# Mutations in an antibody Fv against a DUF1905 domain-containing protein

Target, a DUF1905 domain-containing protein from Actinomycetes (possibly one domain of it): MSEHITFQATPTTTDRGHIRLPLPVDPRTIWGRKKRHHVTGRIADIPFTGSIGFQGGTAFLVLSKDFRTRAGIEPGQPVTADLTEDTA

Starting Fv, numbered sequentially along each chain: VH: EVQLVQSGAEVKKPGSSVKVSCKASGYTSTGLGIHWVRQAPGQGLEWIGYIYPEFGISKYAQKFQGRVTLTSDKSTSTAYMELSSLRSEDTAVYYCARGTGTVPGFAVWGQGTTVTVSS VL: DIQMTQSPSSLSASVGDRVTITCRASEHISKYLSWYQQKPGKVPKLLIYNADKLAEGVPSRFSGSGSGTDFTLTISSLQPEDVATYYCQHDYQRPRTFGQGTRLEIK

Folding the sequences together gives this model.
């Protein structure tokens, strides 16, 4: 039912060493403005769930070390994402 | 609705290469990868790798690293698998497959391409 | 790589029987497990995804269960058209390995 967003983006390292996947569009323009935006789907073709964070007008997802190891993700390497709102 | 149509059977000699095509038709999601799977005669299914045609990103099972190349042509919605340095144990039916938007797993399969490697 | 081990490797059962096939992963894969049916001479068909979700058009006599490392495919009442080889596959990480298959025949 909810629309999927599909994109390619490159995970970046924050000043504190966290790894984030920037979203190329504001998800609120797709799914409406909500208190929290939980997502489910695939990143690098590996199952992912998480919540969208916002900083400086930019939407992002945090990629945990466990997920990055499972998905074979390194900062600086582009990945694909196919995500939808997780309304459950 | 979505179909994957593969190129025809190939007979190859050891040491040569084969390139199999997989054309997507019907409604397609640009965010889904095309996976390649093979099945040797009388044997089970073996995952080879995937490519995201929209973005040209591919990954391979380590067993095939160095011998397989996955490519795509976005203008024709076609993915390609090239396997080099063929050996008799590469004789198999090669399938392309993909999921659908909300359904993980391979919901759509090509008809298969038989590759026979014989001297 | 995560190995997927199916049991039994083959079985023979009568129409109407309840059939159970198991799949064990060598590592935790959560619920990221699919089941496929491959009838003789045909391409594989997705039956179950995410361990227990029925794919579109699949008869309700098929069901899946499990999480972690142990998974089960069940056919509640075997039909003649269910003669096939059944495969599990994880998609928890790469490579997305398949089980070796379970061949199901009718007595």
């Amino acid at each position: 039912m909810s629309e999927h967003i599909t994109f390619q983006a490159t995970p970046t390292t924050t000043d504190r060493g966290h790894i984030r996947l920037p979203l190329p569009v504001d998800p609120r323009t797709i799914w409406g403005r909500k208190k929290r935006h939980h997502v489910t789907g695939r990143i690098a073709d590996i199952p992912f769930t998480g919540s969208i964070g916002f900083q400086g007008g930019t939407a992002f997802l945090v990629l945990s070390k466990d997920f990055r190891t499972r998905a074979g993700i390194e900062p600086g390497q582009p990945v694909t994402a196919d995500l939808t709102e997780d309304t459950a | 609705e979505v179909q994957l149509v593969q190129s025809g059977a190939e007979v190859k000699k050891p040491g040569s290469s084969v390139k199999v095509s997989c054309k997507a038709s019907g409604y397609t999601s640009t965010g889904l990868g095309i996976h390649w799977v093979r099945q040797a005669p009388g044997q089970g299914l073996e995952w080879i790798g995937y490519i995201y045609p929209e973005f040209g990103i591919s990954k391979y099972a380590q067993k095939f690293q160095g011998r397989v190349t996955l490519t795509s042509d976005k203008s024709t919605s076609t993915a390609y698998m090239e396997l080099s340095s063929l050996r008799s144990e590469d004789t198999a039916v090669y399938y392309c497959a993909r999921g659908t938007g909300t359904v993980p797993g391979f919901a759509v399969w090509g008809q298969g391409t038989t590759v026979t490697v014989s001297s | 790589d995560i190995q997927m081990t199916q049991s039994p490797s083959s079985l023979s059962a009568s129409v109407g029987d309840r059939v159970t096939i198991t799949c064990r992963a060598s590592e935790h894969i959560s619920k990221y497990l699919s089941w496929y049916q491959q009838k003789p001479g045909k391409v594989p068909k997705l039956l179950i995804y995410n361990a227990d979700k029925l794919a579109e058009g699949v008869p309700s006599r098929f069901s899946g269960s499990g999480s972690g490392t142990d998974f089960t495919l069940t056919i509640s009442s075997l039909q003649p058209e269910d003669v096939a080889t059944y495969y599990c596959q994880h998609d928890y990480q790469r490579p997305r390995t398949f089980g070796q298959g379970t061949r199901l025949e009718i007595k």

Nothing was measured: all structures and effects on binding are model predictions.

## Round 1

Grafting heavy-chain glycine 101 to phenylalanine and light-chain aspartate 91 to serine onto the starting design loosens its predicted grip. Gly101, in CDR-H3, only grazes target His4 and Asp82, while Asp91, in CDR-L3, forms a salt bridge with target Arg42. Serine cannot supply that charge, but the mutant has no reliable placement, and neither mutation can be singled out.

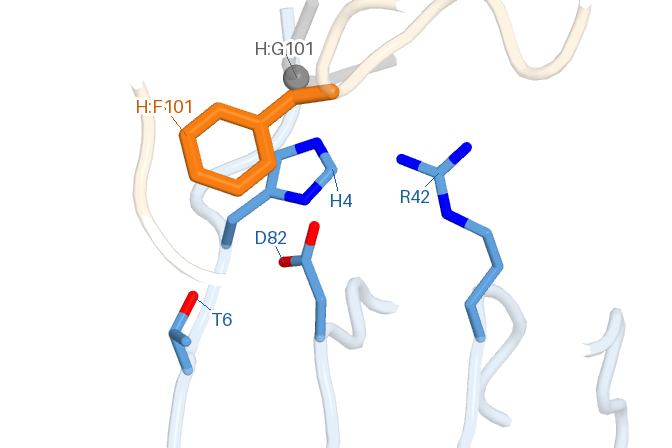
Heavy-chain glycine 101 to phenylalanine near target His4, Thr6, Arg42 and Asp82, with the old side chain gray, the new one orange and target residues blue. Each close-up shows one of several predicted models, with close polar atoms joined by dashes; the text counts only contacts that most of the models share.

## Round 2

Heavy-chain proline 104 to tryptophan is a probable wash for binding. Pro104, in CDR-H3, brushes target Arg42, whereas the larger tryptophan lies against target Pro47 and Thr49. Heavy-chain Leu32 also reaches target Asp82. The extra contact brings no clear benefit, and the mutation is not kept.

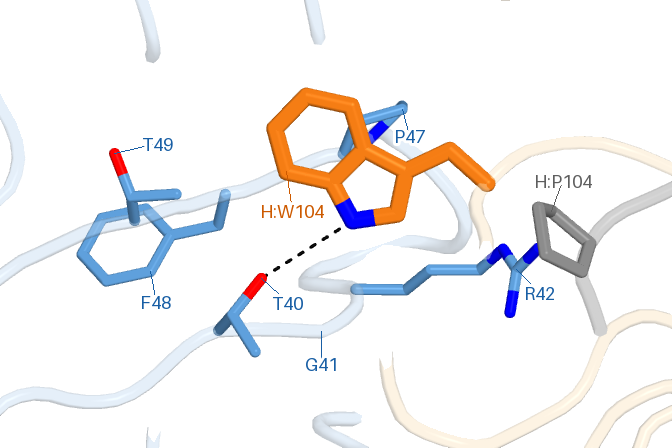
Heavy-chain proline 104 to tryptophan beside target Arg42, Pro47 and Thr49.

## Round 3

Following heavy-chain glycine 101 to phenylalanine and threonine 102 to aspartate, the modelled complex is less stable than the starting one. Both original residues skim target His4, and Gly101 also skims Asp82. Added bulk and charge may disturb CDR-H3, but without a dependable binding position the cause is unresolved. The starting design stays.

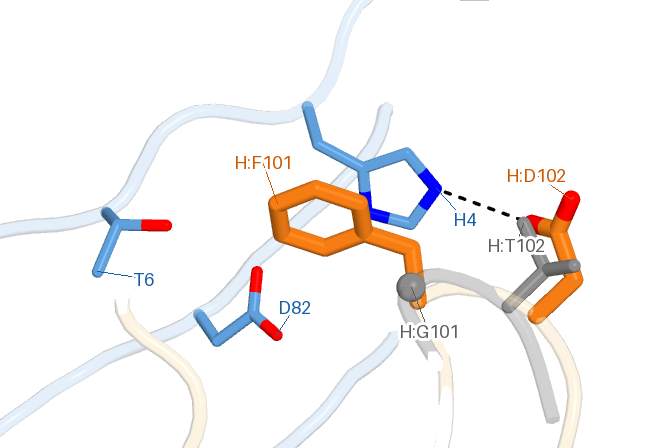
Heavy-chain glycine 101 to phenylalanine and threonine 102 to aspartate near target His4, Thr6 and Asp82.

## Round 4

Once heavy-chain valine 103 to isoleucine is made, the predicted interaction is about as strong as before. Neither residue touches the target consistently, so the extra methylene apparently has nothing to fill. Valine stays.

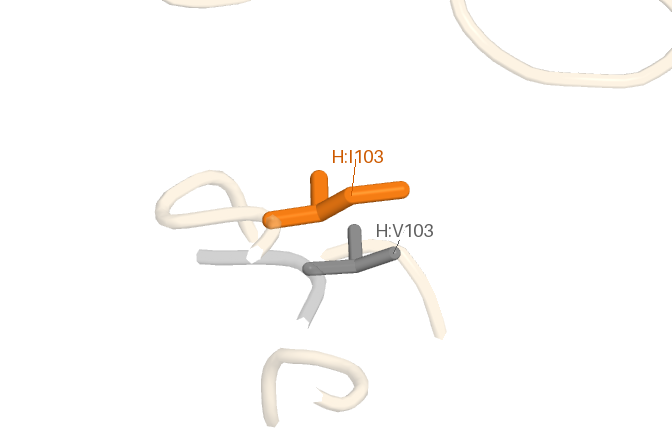
Heavy-chain valine 103 to isoleucine, with no target residue close enough to draw.

## Round 5

Changing heavy-chain glycine 31 to aspartate, glycine 101 to phenylalanine and proline 104 to tryptophan greatly helps predicted binding. All three original residues made only glancing contact. Asp31, in CDR-H1, now hydrogen-bonds to target His4, rests against target Thr6 and forms a backbone hydrogen bond with it. Phe101 covers target His4 and Asp82. Trp104 bonds to the target's Gly41 backbone and lies against its Arg42, Pro47 and Thr49.

Heavy-chain Tyr52 and the Thr100 backbone gain hydrogen bonds to target Asp82 and Arg42, respectively, while light-chain Asp91 loses its salt bridge. Trp104 alone was neutral and Phe101 fared poorly with other partners, so the benefit may depend on the combination. All three are carried forward.

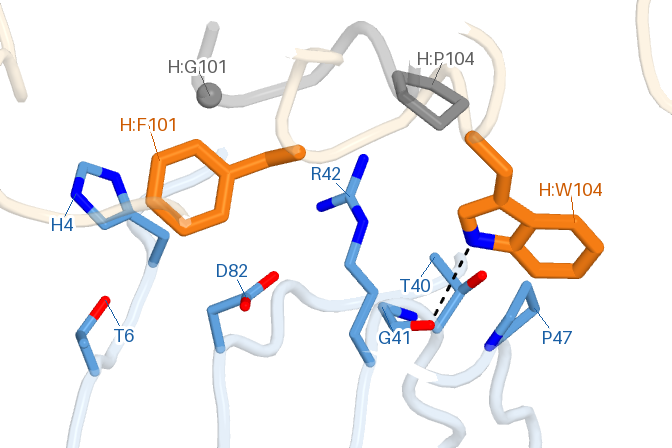
Heavy-chain glycine 101 to phenylalanine and proline 104 to tryptophan among target His4, Gly41, Arg42, Pro47 and Asp82.

## Round 6

Grafting heavy-chain aspartate 31 to phenylalanine, leucine 32 to methionine and phenylalanine 101 to lysine onto the best design so far weakens its predicted hold. Phe31 still meets target Thr6 but lacks the aspartate's hydrogen bonds. Met32 scarcely reaches target Asp82, and Lys101 trades aromatic packing for a backbone hydrogen bond to target His4. The heavy chain also loses backbone bonds to target Arg42, which the restored light-chain Asp91 salt bridge apparently cannot offset. The round 5 design stays.

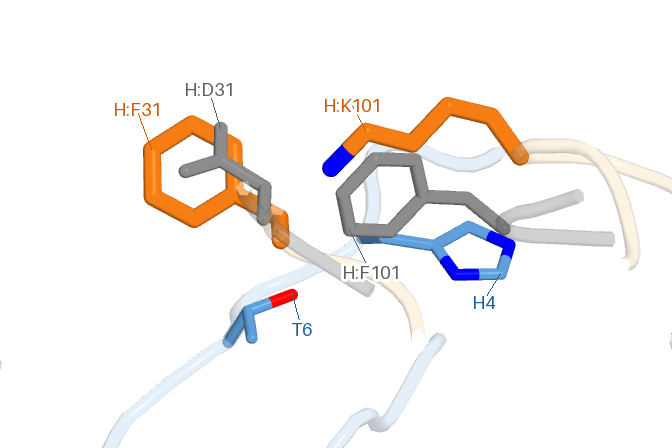
Heavy-chain phenylalanine 101 to lysine and aspartate 31 to phenylalanine near target His4 and Thr6, with the old binder laid onto the new pose.

## Round 7

Light-chain arginine 96 to valine is a probable severe impairment to binding. Arg96, in CDR-L3, forms a salt bridge with target Asp45 and hydrogen-bonds to its backbone. Short, nonpolar valine can do neither, and the Fv no longer docks convincingly. As the only mutation, it points to Arg96 as an anchor, and the arginine stays.

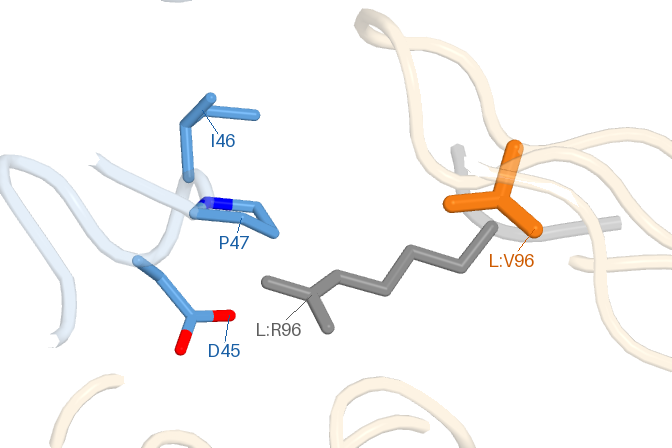
Light-chain arginine 96 to valine beside target Asp45, Ile46 and Pro47.

## Round 8

Following heavy-chain tyrosine 27 to arginine, heavy-chain isoleucine 57 to leucine and light-chain arginine 96 to threonine, the modelled complex is far less stable. Tyr27 had no lasting target contact, and Ile57, in CDR-H2, rested on target Thr80. No trustworthy placement emerges. Threonine, like valine, lacks the charge and reach to pair with target Asp45, which could suffice to explain the result. None is kept.

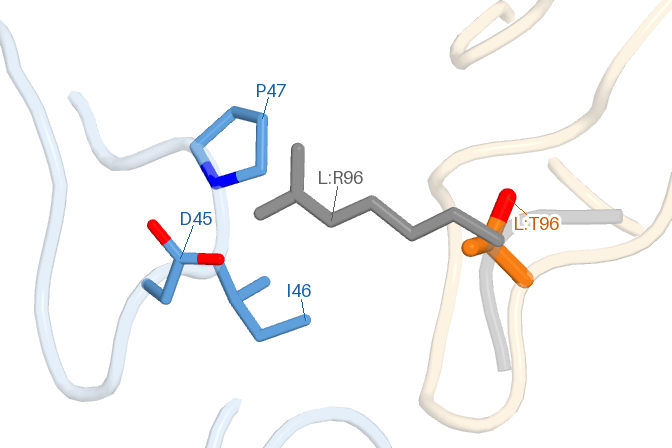
Light-chain arginine 96 to threonine beside target Asp45, Ile46 and Pro47.

## Round 9

Once light-chain arginine 94 to leucine is made, the predicted interaction is strengthened. Arg94, in CDR-L3, bonded to the backbones of target Ala44 and Ala71 and lay against Ile46. Leu94 instead forms a backbone-to-backbone hydrogen bond with target Arg70.

In the heavy chain, Tyr50 now bonds to the target's Ala44 backbone, Tyr52 switches its bond from target Asp82 to Asp45, and Ile57 reaches target Pro78, although Asp31 and Val103 lose some contact. The smaller, uncharged side chain may let CDR-H2 settle more favorably. Leu94 is carried forward.

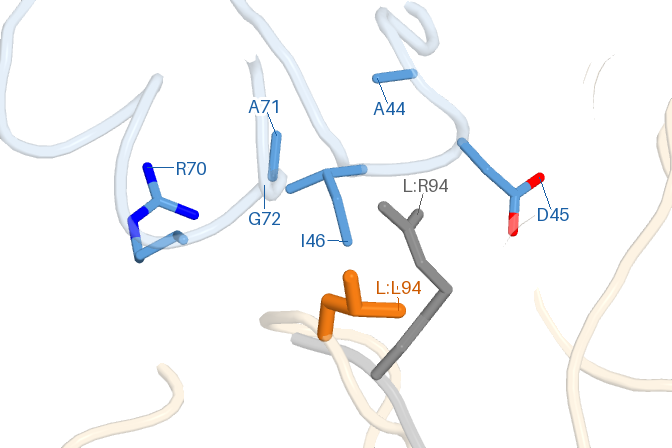
Light-chain arginine 94 to leucine among target Ala44, Ile46, Arg70 and Ala71.

## Round 10

Changing heavy-chain histidine 35 to arginine, heavy-chain phenylalanine 55 to leucine and light-chain aspartate 91 to arginine badly hurts predicted binding. His35 hydrogen-bonded to target Asp45, Phe55 spanned target Thr6, Phe7, Gln8 and Thr80, and Asp91 grazed target Ile46 and Pro47. Crowding by the arginines or loss of the flat ring could be responsible, but the mutant's position is too uncertain to tell. The round 9 design stays.

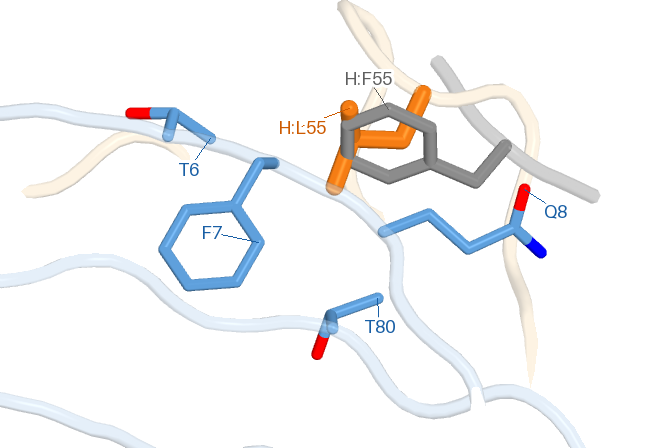
Heavy-chain phenylalanine 55 to leucine against target Thr6, Phe7, Gln8 and Thr80.

## Round 11

Grafting heavy-chain glycine 33 to aspartate, phenylalanine 101 to tyrosine and valine 103 to isoleucine onto the best design so far sharply loosens its predicted grip. Gly33 had no persistent target contact, Phe101 covered target His4 and Asp82, and Val103 brushed target Arg42. No credible bound arrangement remains. Ile103 was neutral earlier, so suspicion leans toward the new charge at 33 or hydroxyl at 101. None is kept.

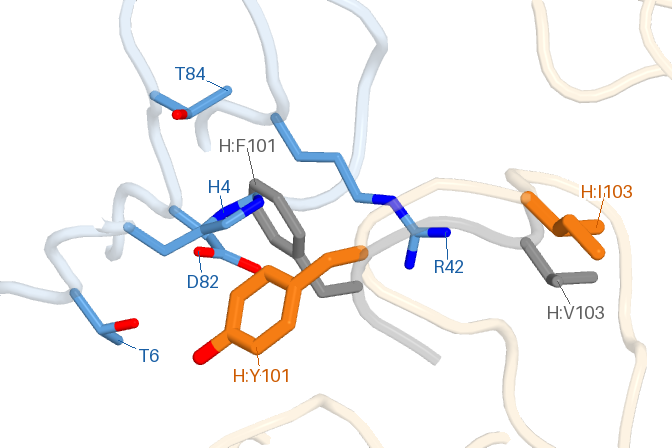
Heavy-chain phenylalanine 101 to tyrosine and valine 103 to isoleucine near target His4, Arg42, Asp82 and Thr84.

## Round 12

Heavy-chain glycine 33 to proline, lysine 59 to aspartate and valine 103 to isoleucine are together a probable impairment to binding. Pro33 newly skims target Arg42 and Asp45, and Ile103 gains a backbone bond to Arg42. However, Lys59, in CDR-H2, donated a hydrogen bond to the target's Gly72 backbone, whereas Asp59 merely brushes Ala71. The bonds from heavy-chain Tyr52 to target Asp45 and light-chain Tyr92 to target Arg70 also disappear. These losses plausibly outweigh the gains, and the round 9 design stays.

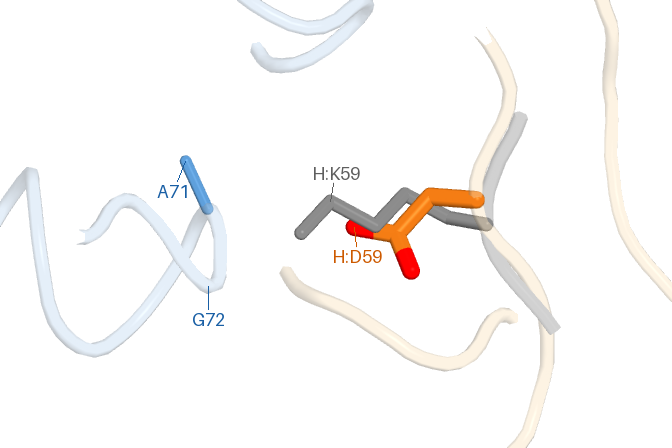
Heavy-chain lysine 59 to aspartate near target Ala71 and Gly72.

## Round 13

Following heavy-chain threonine 100 to glutamate and light-chain aspartate 91 to serine, the modelled complex is more stable. Their own contacts do not explain this: position 100 keeps its backbone bond to target Arg42, and position 91 still grazes target Ile46 and Pro47.

Nearby, heavy-chain Val103 regains a backbone bond to target Arg42, and Trp104 meets target Asp45. Against that, light-chain Tyr92 loses a hydrogen bond to target Arg70, and light-chain Arg96 approaches the like-charged target Arg42. Unlike in round 1, Asp91 has no salt bridge to lose, which may make serine acceptable. Both mutations are carried forward.

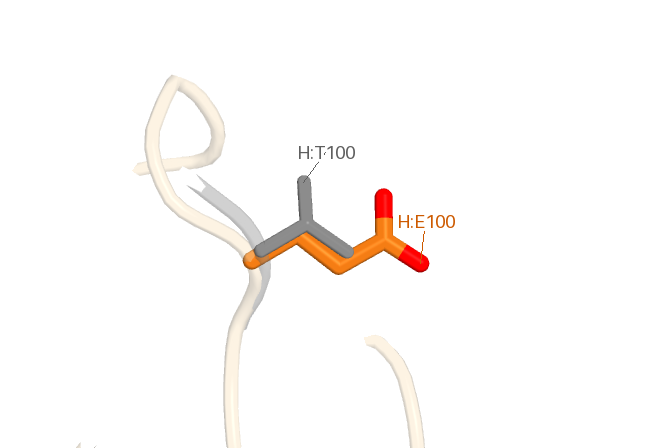
Heavy-chain threonine 100 to glutamate, with no target residue close enough to draw.

## Round 14

Once heavy-chain tyrosine 50 to arginine, threonine 102 to serine and valine 103 to threonine are made, the predicted interaction is severely undermined. Tyr50 bonded to the target's Ala44 backbone and lay against Asp45, Val103 bonded through its backbone to target Arg42, and Thr102 had no stable contact. The mutant cannot be placed reliably. Replacing a ring with another positive charge near light-chain Arg96 is a plausible cause, though not isolated. The round 13 design stays.

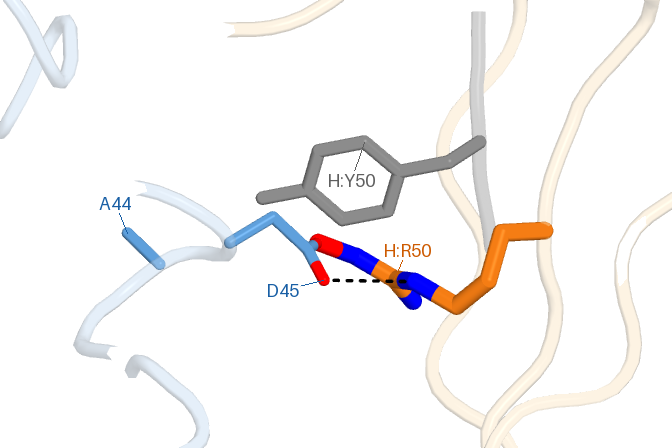
Heavy-chain tyrosine 50 to arginine beside target Ala44 and Asp45.

## Round 15

Changing heavy-chain lysine 59 to phenylalanine and light-chain tyrosine 92 to phenylalanine hurts predicted binding. Phe92, in CDR-L3, preserves the packing and backbone bond with target Arg70. Phe59 only skims target Ala71 and Gly72, losing the lysine's hydrogen bond as aspartate did. That loss is the more visible explanation, although the missing tyrosine hydroxyl may contribute. Neither is kept.

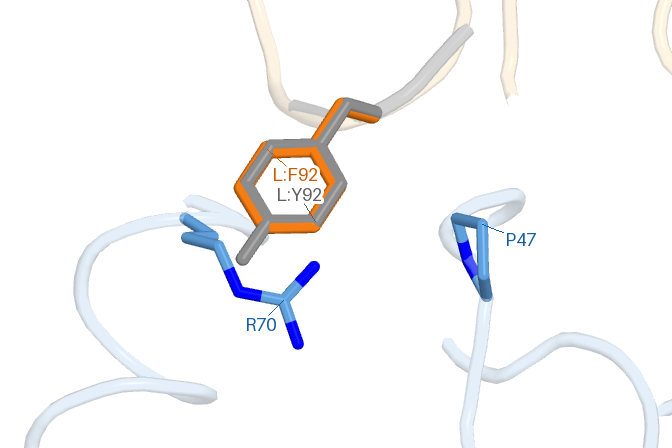
Light-chain tyrosine 92 to phenylalanine near target Pro47 and Arg70.

## Round 16

Grafting heavy-chain aspartate 31 to asparagine and light-chain tyrosine 92 to leucine onto the best design so far loosens its predicted grip. Leu92 retains the contacts with target Arg70. Asp31 hydrogen-bonded to target Thr6 and rested against it, whereas neutral Asn31 only grazes Thr6 and Asp82. The carboxylate may matter, but so may Tyr92, since both its replacements accompany a predicted decline. Neither mutation is kept.

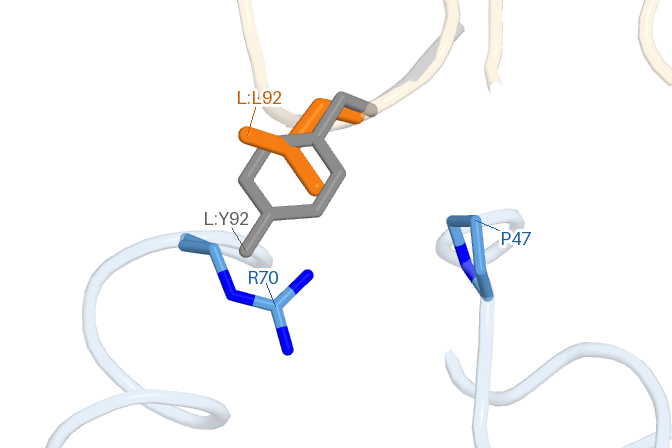
Light-chain tyrosine 92 to leucine near target Pro47 and Arg70.

## Final design and what the predictions favor

The best design overall comes from round 13 and is predicted to bind far better than the start, with a confidently modelled interface. It carries heavy-chain Asp31, Glu100, Phe101 and Trp104, and light-chain Ser91 and Leu94.

Final Fv: VH: EVQLVQSGAEVKKPGSSVKVSCKASGYTSTDLGIHWVRQAPGQGLEWIGYIYPEFGISKYAQKFQGRVTLTSDKSTSTAYMELSSLRSEDTAVYYCARGEFTVWGFAVWGQGTTVTVSS VL: DIQMTQSPSSLSASVGDRVTITCRASEHISKYLSWYQQKPGKVPKLLIYNADKLAEGVPSRFSGSGSGTDFTLTISSLQPEDVATYYCQHSYQLPRTFGQGTRLEIK

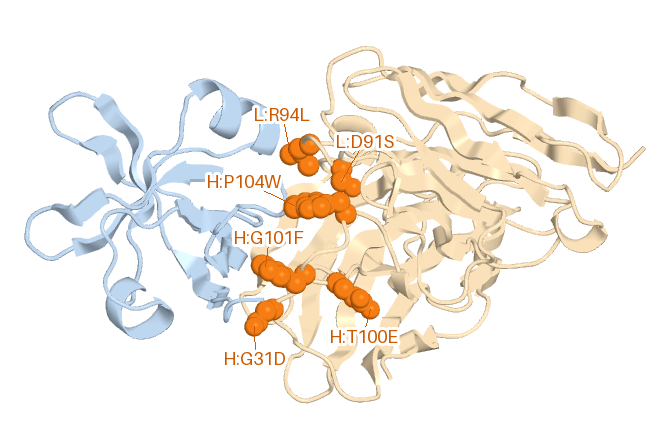
The whole final complex, with the target pale blue, the binder pale orange and side chains that differ from the start as orange spheres.

The predictions most clearly favor a long, positive side chain at light-chain 96, paired with target Asp45. Heavy-chain His35, Tyr50 and Tyr52 surround the same target residue. At light-chain 94, beside target Arg70 and Ala71, leucine is favored over arginine.

Evidence from combined mutations also favors aromatic rings in the heavy chain: Phe55 over the target's Thr6 to Gln8 strand, Phe101 over its His4 and Asp82, and Trp104 over its Arg42 and Pro47. It supports heavy-chain Asp31 bonding to target Thr6, heavy-chain Lys59 bonding to target Gly72, and light-chain Tyr92 against target Arg70. Target Arg42 is held by the CDR-H3 backbone, without needing a salt bridge from light-chain 91.

The main thing to avoid is a short, uncharged residue at light-chain 96. Arginine at heavy-chain 35 or 50 and replacements of heavy-chain Gly33 are also suspect, though none was tried alone.